The target was a DUF4406 domain-containing protein from Lactococcus: MIKKWYLSTPMNGKTEKEIQAALQRGIDWVNNRGEEYHNPYNPANAKFVKGKVIDPKPIKMLAEAIKPMDDCTGILIIGDRKSLDLSKGCFIEHEVALEYGKDRVFLE

The starting binder was a 125-residue nanobody: QLQLQESGPGLVKPSETLSLTCTVSGGSSWSPLSYWGWIRQPPGKGLEWIGHININGRTRYNPSLENRVTISVDTSKNQFSLKLSSVTAADTAVYYCARNPGPSPYTGTVIVDYRGQGTLVTVSS

The site had a helical part, where target Leu84, Phe91, His94 and Leu98 lay among the charged Arg81, Asp85, Glu95 and Glu99, and a loop and strand running from target Gly101 to Phe106. The binder's CDR1 and CDR2 loops faced the helices, and CDR3 mainly followed the strand.

Nothing here was measured: the structures were predicted, and every outcome was inferred from them. Each design was compared with the parent sequence, the best one so far. All substitutions were in the binder, and numbering ran sequentially along each chain, without an antibody scheme.

## Design 1: positions 52 and 99

Histidine 52 to alanine shortened a CDR2 side chain resting on target Leu98, and arginine 99 to histidine replaced a CDR3 positive charge near target Arg81. The design scored below the parent sequence. It could not be placed reliably on the target, so the cost of each substitution remained unknown.

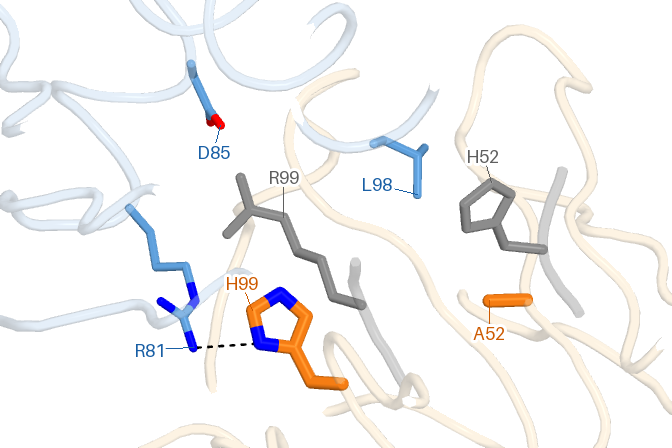
Histidine 52 to alanine and arginine 99 to histidine, with old side chains gray, new ones orange, and target Arg81, Asp85 and Leu98 blue. Each close-up shows one of several predicted models, with close polar atoms joined by dashes; the discussion ignores those that don't recur across predictions.

## Design 2: positions 32 and 34

CDR1 received proline 32 to isoleucine and serine 34 to aspartate. The proline had grazed target Phe91, and the serine had hydrogen-bonded to target Asp85. This design scored far above the parent sequence and replaced it.

Ile32 packed against target Phe91, and Asp34 formed a salt bridge with target Arg81. Binder Ser31 took over the bond to target Asp85, while binder Leu33 and Tyr35 reached target His94. Both nonpolar packing and charge pairing plausibly helped.

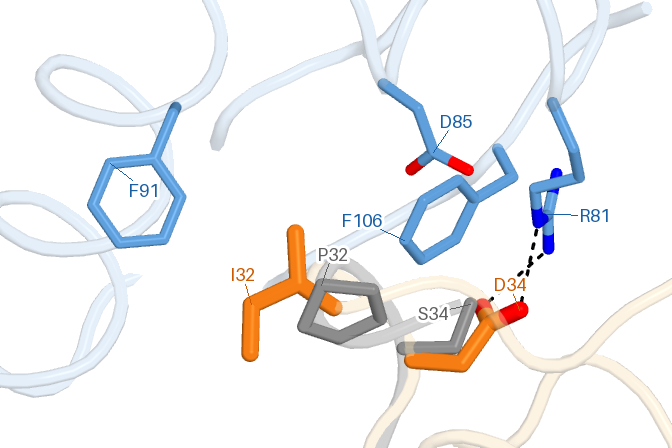
Proline 32 to isoleucine and serine 34 to aspartate near target Arg81, Asp85 and Phe91, with the old binder overlaid on the new pose.

## Design 3: positions 103, 104 and 106

CDR3 took proline 103 to lysine, serine 104 to phenylalanine and tyrosine 106 to histidine. The proline had brushed target Asp103, the serine had hydrogen-bonded to it, and the tyrosine had covered target Met1 and Thr73. The result scored far below the parent sequence.

Lys103 found no steady partner, and His106 reached only target Met1. Phe104 set a nonpolar ring against target Asp103, probably a poor exchange for a hydrogen bond.

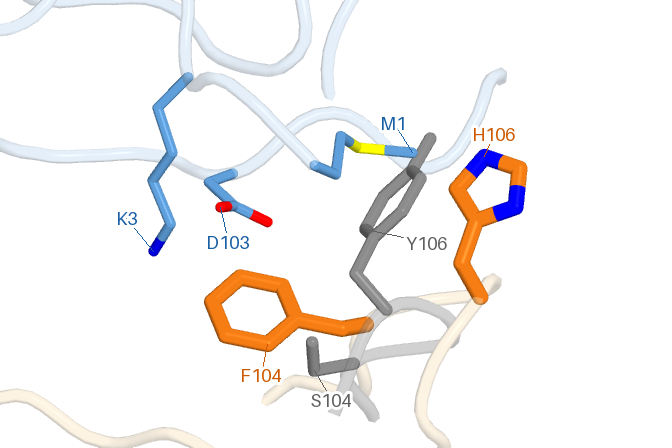
Serine 104 to phenylalanine and tyrosine 106 to histidine near target Met1, Lys3 and Asp103, with the old binder overlaid on the new pose.

## Design 4: positions 33, 35 and 100

Leucine 33 to tyrosine, tyrosine 35 to leucine and asparagine 100 to tryptophan came together. Leu33 had touched target Leu84, Phe91 and His94. Tyr35 had lain on target His94 and Leu98 and hydrogen-bonded to Glu95, while Asn100 had bonded to target Arg104 and touched Phe106.

The design scored far below the parent sequence and gave no dependable pose. Crowding by the larger rings and loss of the Tyr35 hydroxyl were possible causes.

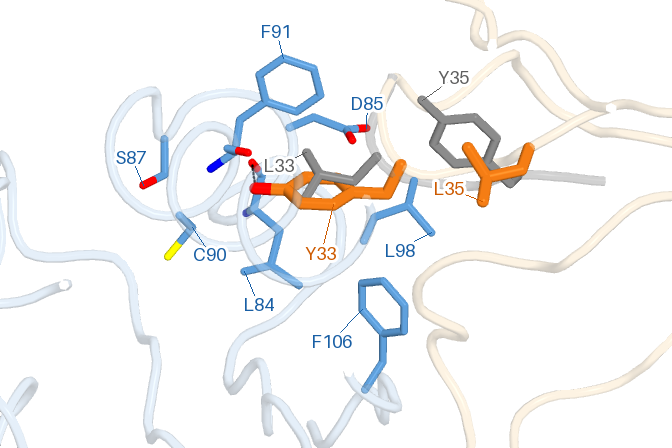
Leucine 33 to tyrosine and tyrosine 35 to leucine near target Leu84, Phe91, Leu98 and Phe106.

## Design 5: positions 35 and 100

Tyrosine 35 to isoleucine and asparagine 100 to threonine again replaced the hydrogen-bond partners of target Glu95 and Arg104. This pair scored far below the parent sequence. Its placement was uncertain, but the short, branched side chains may have been unable to reach those partners.

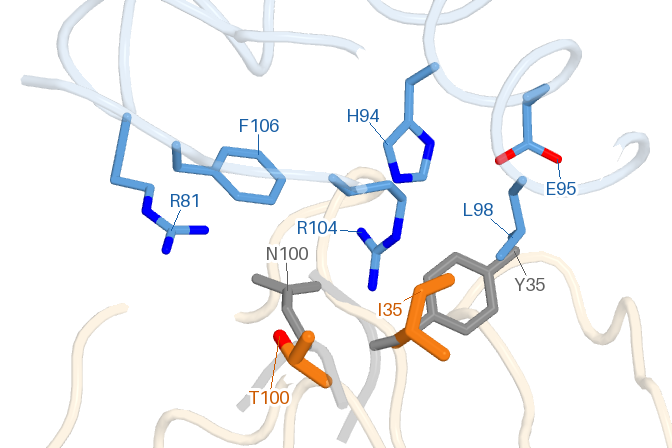
Tyrosine 35 to isoleucine and asparagine 100 to threonine near target His94, Glu95 and Arg104.

## Design 6: positions 111 and 113

Isoleucine 111 to asparagine altered a contact with target Asp103, and aspartate 113 to valine replaced a salt-bridge partner of target Arg81. Together they scored far below the parent sequence.

Asn111 only grazed target Val105, Val113 made no lasting contact, and binder Asp34 stopped packing on target Arg81. Removing one acid may have unsettled the arrangement around that arginine.

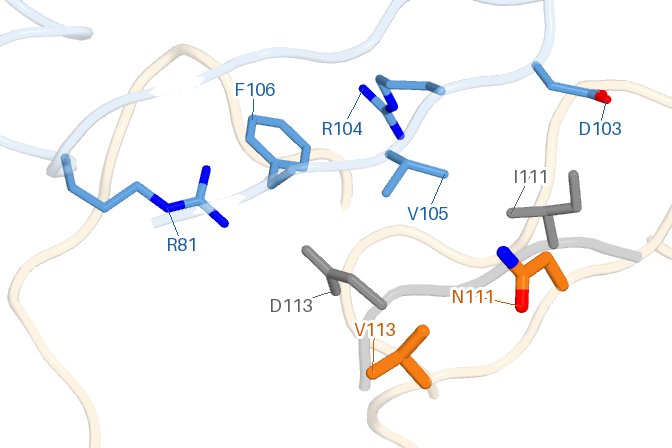
Isoleucine 111 to asparagine and aspartate 113 to valine near target Arg81, Asp103 and Val105.

## Design 7: positions 31 and 111

Serine 31 to asparagine changed the residue hydrogen-bonded to target Asp85, and isoleucine 111 to lysine changed one leaning on target Asp103. The design scored far below the parent sequence. No trustworthy pose emerged to explain why, although a lysine near an aspartate might have seemed attractive.

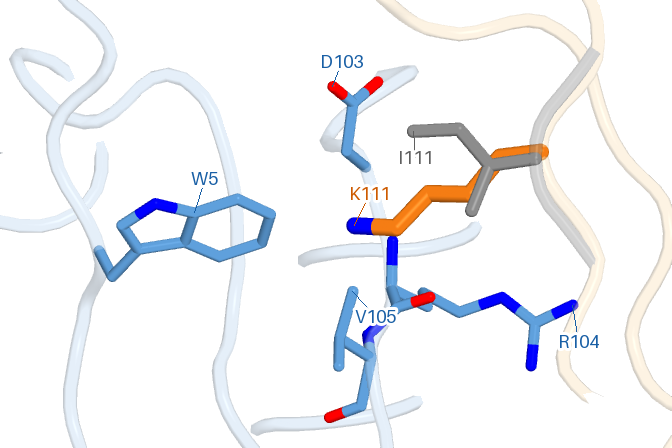
Isoleucine 111 to lysine, overlaid on the parent's pose, near target Trp5, Asp103, Arg104 and Val105.

## Design 8: positions 33, 105 and 107

Leucine 33 to phenylalanine enlarged the side chain lying against target Leu84, Phe91 and His94. Proline 105 to arginine replaced a residue skimming target Gly101 and Asp103, and threonine 107 to serine one skimming target Lys3. Scoring above the parent sequence, this design became the new parent.

Phe33 kept the leucine's contacts and added target Asp85, Cys90 and Phe106, apparently filling the pocket more fully. Arg105 hydrogen-bonded to the backbone of target Tyr100 and Gly101, binder Tyr106 gained a bond to target Lys102, and Ser107 stayed peripheral. Either loop could have supplied the gain.

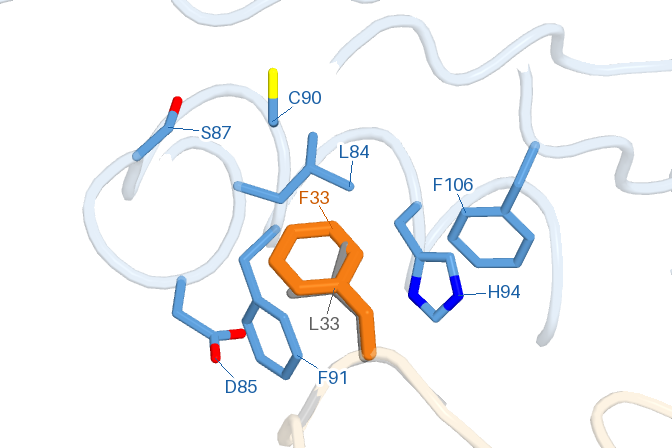
Leucine 33 to phenylalanine among target Leu84, Cys90, Phe91, His94 and Phe106.

## Design 9: positions 34 and 35

Aspartate 34 to proline replaced the acid paired with target Arg81, and tyrosine 35 to leucine replaced the ring over target His94, Glu95 and Leu98. The combination scored far below the parent sequence.

Pro34 merely brushed target Asp85, while Leu35 kept target His94 and Leu98 but lost Glu95. Nonpolar packing seemingly could not make up for the missing salt bridge and hydrogen bond.

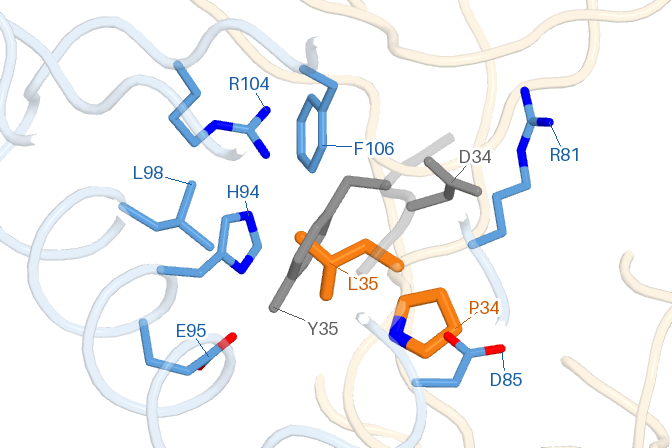
Aspartate 34 to proline and tyrosine 35 to leucine near target Arg81, His94, Glu95 and Leu98.

## Design 10: positions 34 and 35 again

Aspartate 34 to isoleucine and tyrosine 35 to phenylalanine changed the same partners of target Arg81 and Glu95, this time retaining an aromatic ring. The design scored far below the parent sequence. No reliable complex was predicted, though the result again suggested a need for the carboxylate, the hydroxyl or both.

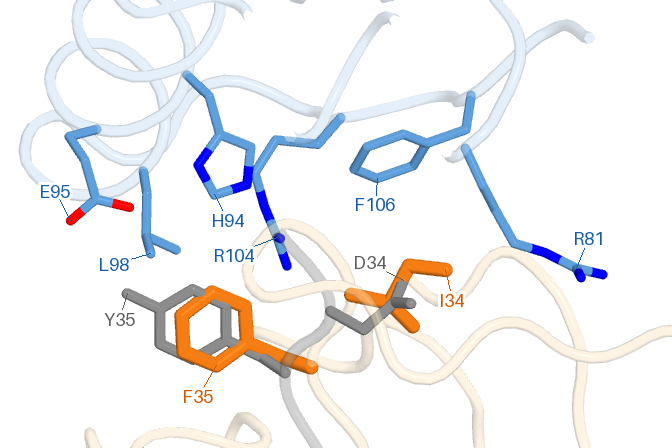
Aspartate 34 to isoleucine and tyrosine 35 to phenylalanine near target Arg81, His94 and Glu95.

## Design 11: positions 103 and 106

Proline 103 to valine accompanied tyrosine 106 to arginine. The proline had lightly touched target Gly101 and Lys102, whereas the tyrosine had packed against both, plus target Met1 and Thr73, and hydrogen-bonded to Lys102. This design scored below the parent sequence.

Val103 remained marginal, and Arg106 kept only target Met1 and Thr73. Reduced contact with the target loop probably contributed.

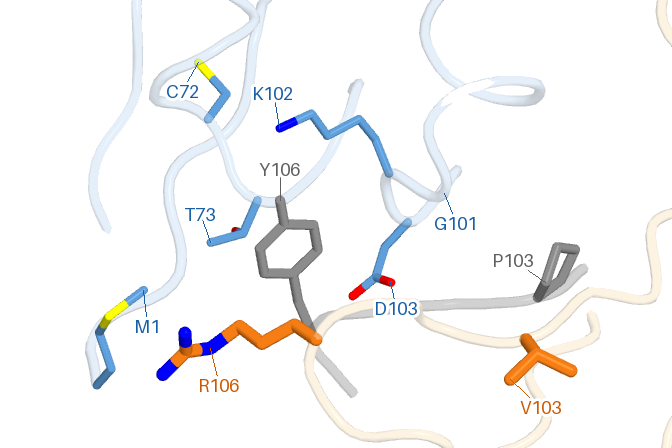
Proline 103 to valine and tyrosine 106 to arginine near target Met1, Thr73, Gly101 and Lys102.

## Design 12: positions 100 to 102

The substitutions were asparagine 100 to aspartate, proline 101 to glycine and glycine 102 to threonine. The asparagine had engaged target Arg104 and Phe106, the proline had grazed Arg104, and the glycine had lacked a steady partner. The trio scored far below the parent sequence.

Asp100 nevertheless formed a salt bridge with target Arg104, and Thr102 bonded to that arginine and touched target Leu98. Lost packing at position 100 and altered loop flexibility may have outweighed these additions.

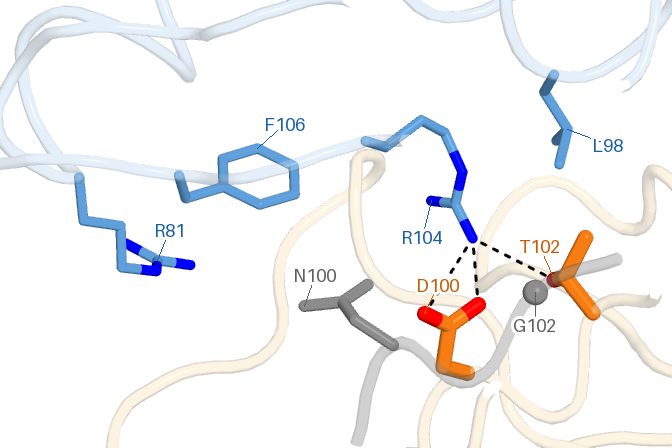
Asparagine 100 to aspartate and glycine 102 to threonine near target Leu98, Arg104 and Phe106.

## Design 13: positions 34, 99 and 104

Aspartate 34 to glutamate and arginine 99 to lysine preserved the charges beside target Arg81, while serine 104 to alanine removed a hydroxyl bonded to target Asp103. The result scored far below the parent sequence.

Glu34 kept the salt bridge without the packing, and neither Lys99 nor Ala104 held a contact. Binder Asn100 also let go of target Arg104. Side-chain geometry, the missing hydroxyl or both probably mattered.

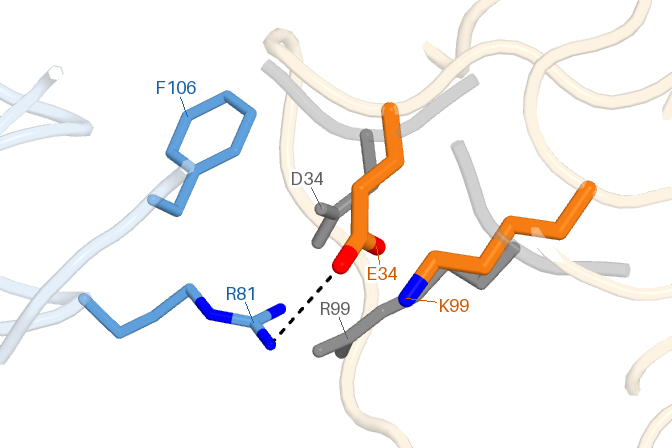
Aspartate 34 to glutamate and arginine 99 to lysine near target Arg81 and Phe106.

## Design 14: positions 32 and 33

Isoleucine 32 to valine trimmed a residue on target Phe91, and phenylalanine 33 to tyrosine added a hydroxyl to the ring among target Leu84, Cys90 and His94. The design scored below the parent sequence.

Both side chains kept their packing partners. Tyr33 bonded to the backbone of target Leu84, Ser87 and Phe91, but its own backbone bond to target His94 was absent. The new bonds perhaps failed to repay the cost of burying a hydroxyl.

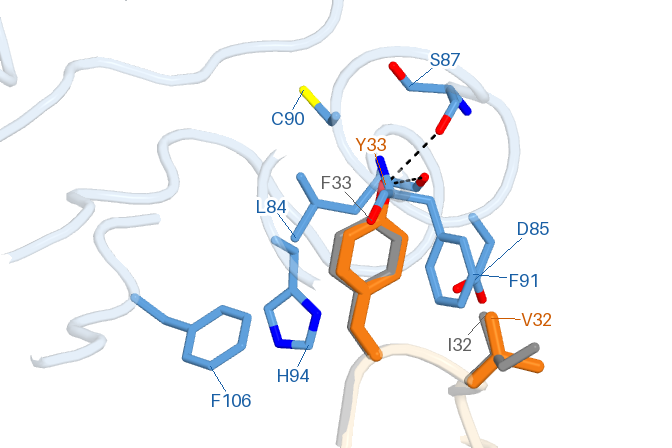
Isoleucine 32 to valine and phenylalanine 33 to tyrosine near target Leu84, Ser87, Phe91 and His94.

## Design 15: positions 60 and 107

Arginine 60 to leucine changed a CDR2 residue that bridged target Glu95 and Glu99 and lay on Leu98. Serine 107 to glycine changed one grazing target Lys3 and Asp103. The pair scored far below the parent sequence.

Leu60 retained only the packing, Gly107 skimmed target Gly101, and binder Arg105 and Tyr106 each lost a hydrogen bond. The missing salt bridges were a likely cause, possibly alongside a looser CDR3.

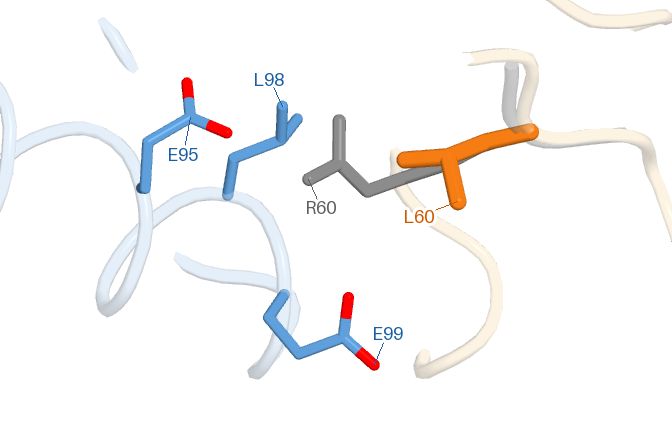
Arginine 60 to leucine near target Glu95, Leu98 and Glu99.

## Design 16: positions 100 and 106

Asparagine 100 to valine replaced the partner of target Arg104 and Phe106, and tyrosine 106 to glutamine replaced the ring on target Met1, Thr73, Gly101 and Lys102. This design scored far below the parent sequence. It had no credible placement, perhaps because two CDR3 anchors went at once.

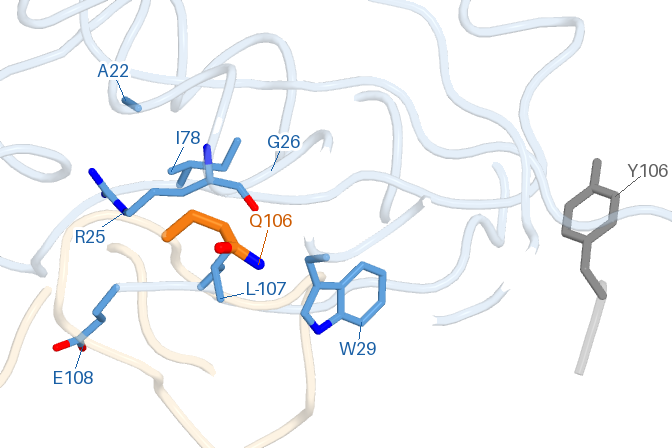
Tyrosine 106 to glutamine, overlaid on the parent's pose, with target Arg25, Trp29, Ile78 and Leu107.

## Design 17: positions 32 and 104

Isoleucine 32 to lysine put a charge on the residue against target Phe91, and serine 104 to threonine added a methyl group to one bonded to target Asp103. The design scored above the parent sequence and was carried forward.

Lys32 touched both target Phe91 and Asp85, plausibly suiting a long carbon chain with a positive tip. Thr104 kept the serine's bond and added one to the backbone of target Gly101, while binder Ser107 now bonded to target Asp103. The two substitutions' contributions could not be separated.

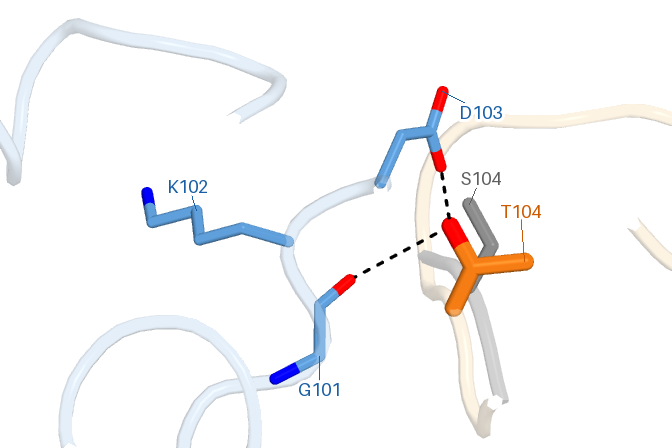
Serine 104 to threonine near target Gly101, Lys102 and Asp103.

## Design 18: positions 32 and 105

Lysine 32 to valine shortened the residue spanning target Asp85 and Phe91, and arginine 105 to tyrosine replaced the one lying along target Tyr100 and Gly101. Together they scored far below the parent sequence.

Val32 reached only target Phe91, Tyr105 had no stable partner, and binder Thr104 lost its bond to target Gly101. Both loops appeared to have given up useful contacts.

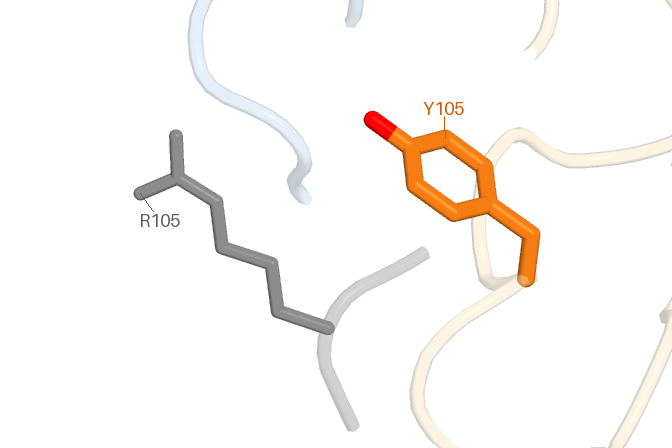
Arginine 105 to tyrosine, with the old binder overlaid on the new pose and no target residue near enough to draw.

## Design 19: positions 99 and 105

Arginine 99 to aspartate reversed the charge near target Arg81, and arginine 105 to leucine changed the contact with target Tyr100 and Gly101. The design scored far below the parent sequence.

Asp99 formed no salt bridge, Leu105 scarcely reached target Gly101, and binder Ser31 and Asp34 stopped packing on target Arg81. Any relief of repulsion was apparently outweighed by these losses.

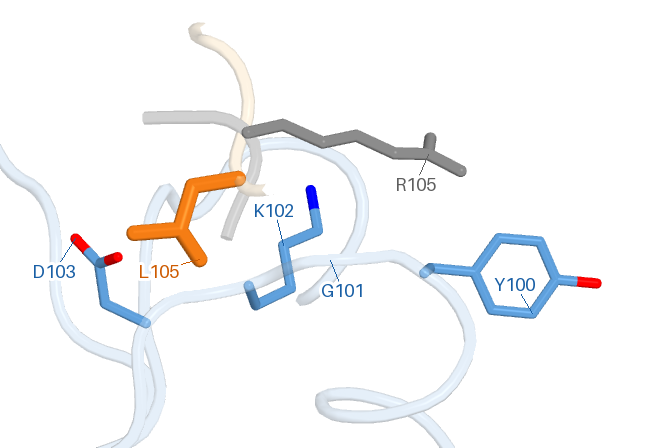
Arginine 105 to leucine near target Tyr100, Gly101, Lys102 and Asp103.

## What the predictions favored

Design 17 was the best overall, scoring far above the start with a confidently predicted interface. It carried Lys32, Phe33, Asp34, Thr104, Arg105 and Ser107 as its changes.

Its sequence was: QLQLQESGPGLVKPSETLSLTCTVSGGSSWSKFDYWGWIRQPPGKGLEWIGHININGRTRYNPSLENRVTISVDTSKNQFSLKLSSVTAADTAVYYCARNPGPTRYSGTVIVDYRGQGTLVTVSS

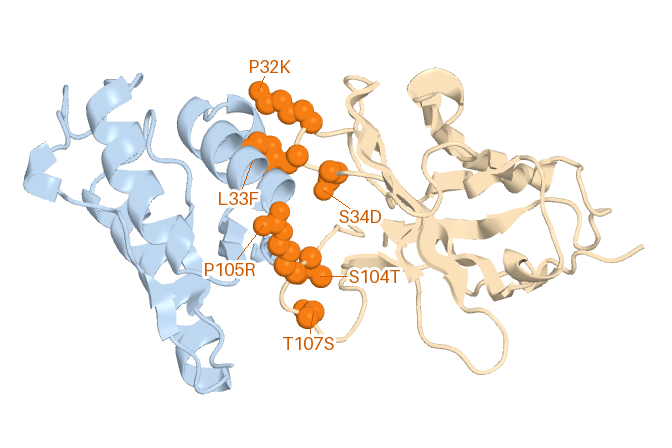
The final complex, with the target pale blue, the binder pale orange and the side chains differing from the start as orange spheres.

On the helices, the predictions favored a nonpolar ring at binder position 33, filling the pocket of target Leu84, Cys90, Phe91 and His94, and a lysine at 32 spanning target Asp85 and Phe91. Matched polar groups surrounded this core. Binder Asp34 and Asp113 paired with target Arg81, binder Arg58 and Arg60 paired with target Glu95 and Glu99, and binder Ser31 and Tyr35 hydrogen-bonded to target Asp85 and Glu95, respectively.

Along the loop and strand, they favored hydrogen bonding combined with packing. Binder Asn100 met target Arg104, small hydroxyl side chains at binder positions 104 and 107 met target Asp103 alongside binder Ile111, and binder Arg105 and Tyr106 covered the target from Tyr100 to Lys102.

The predictions disfavored designs that traded salt bridges for nonpolar side chains, put tyrosine at position 33, or replaced binder Tyr35, Asn100, Arg105, Tyr106 or Ile111. Even binder Arg99, despite its like-charged neighbor, was replaced only in designs that scored lower. Because substitutions always came in groups, these preferences were firmer for the combinations than for any single residue.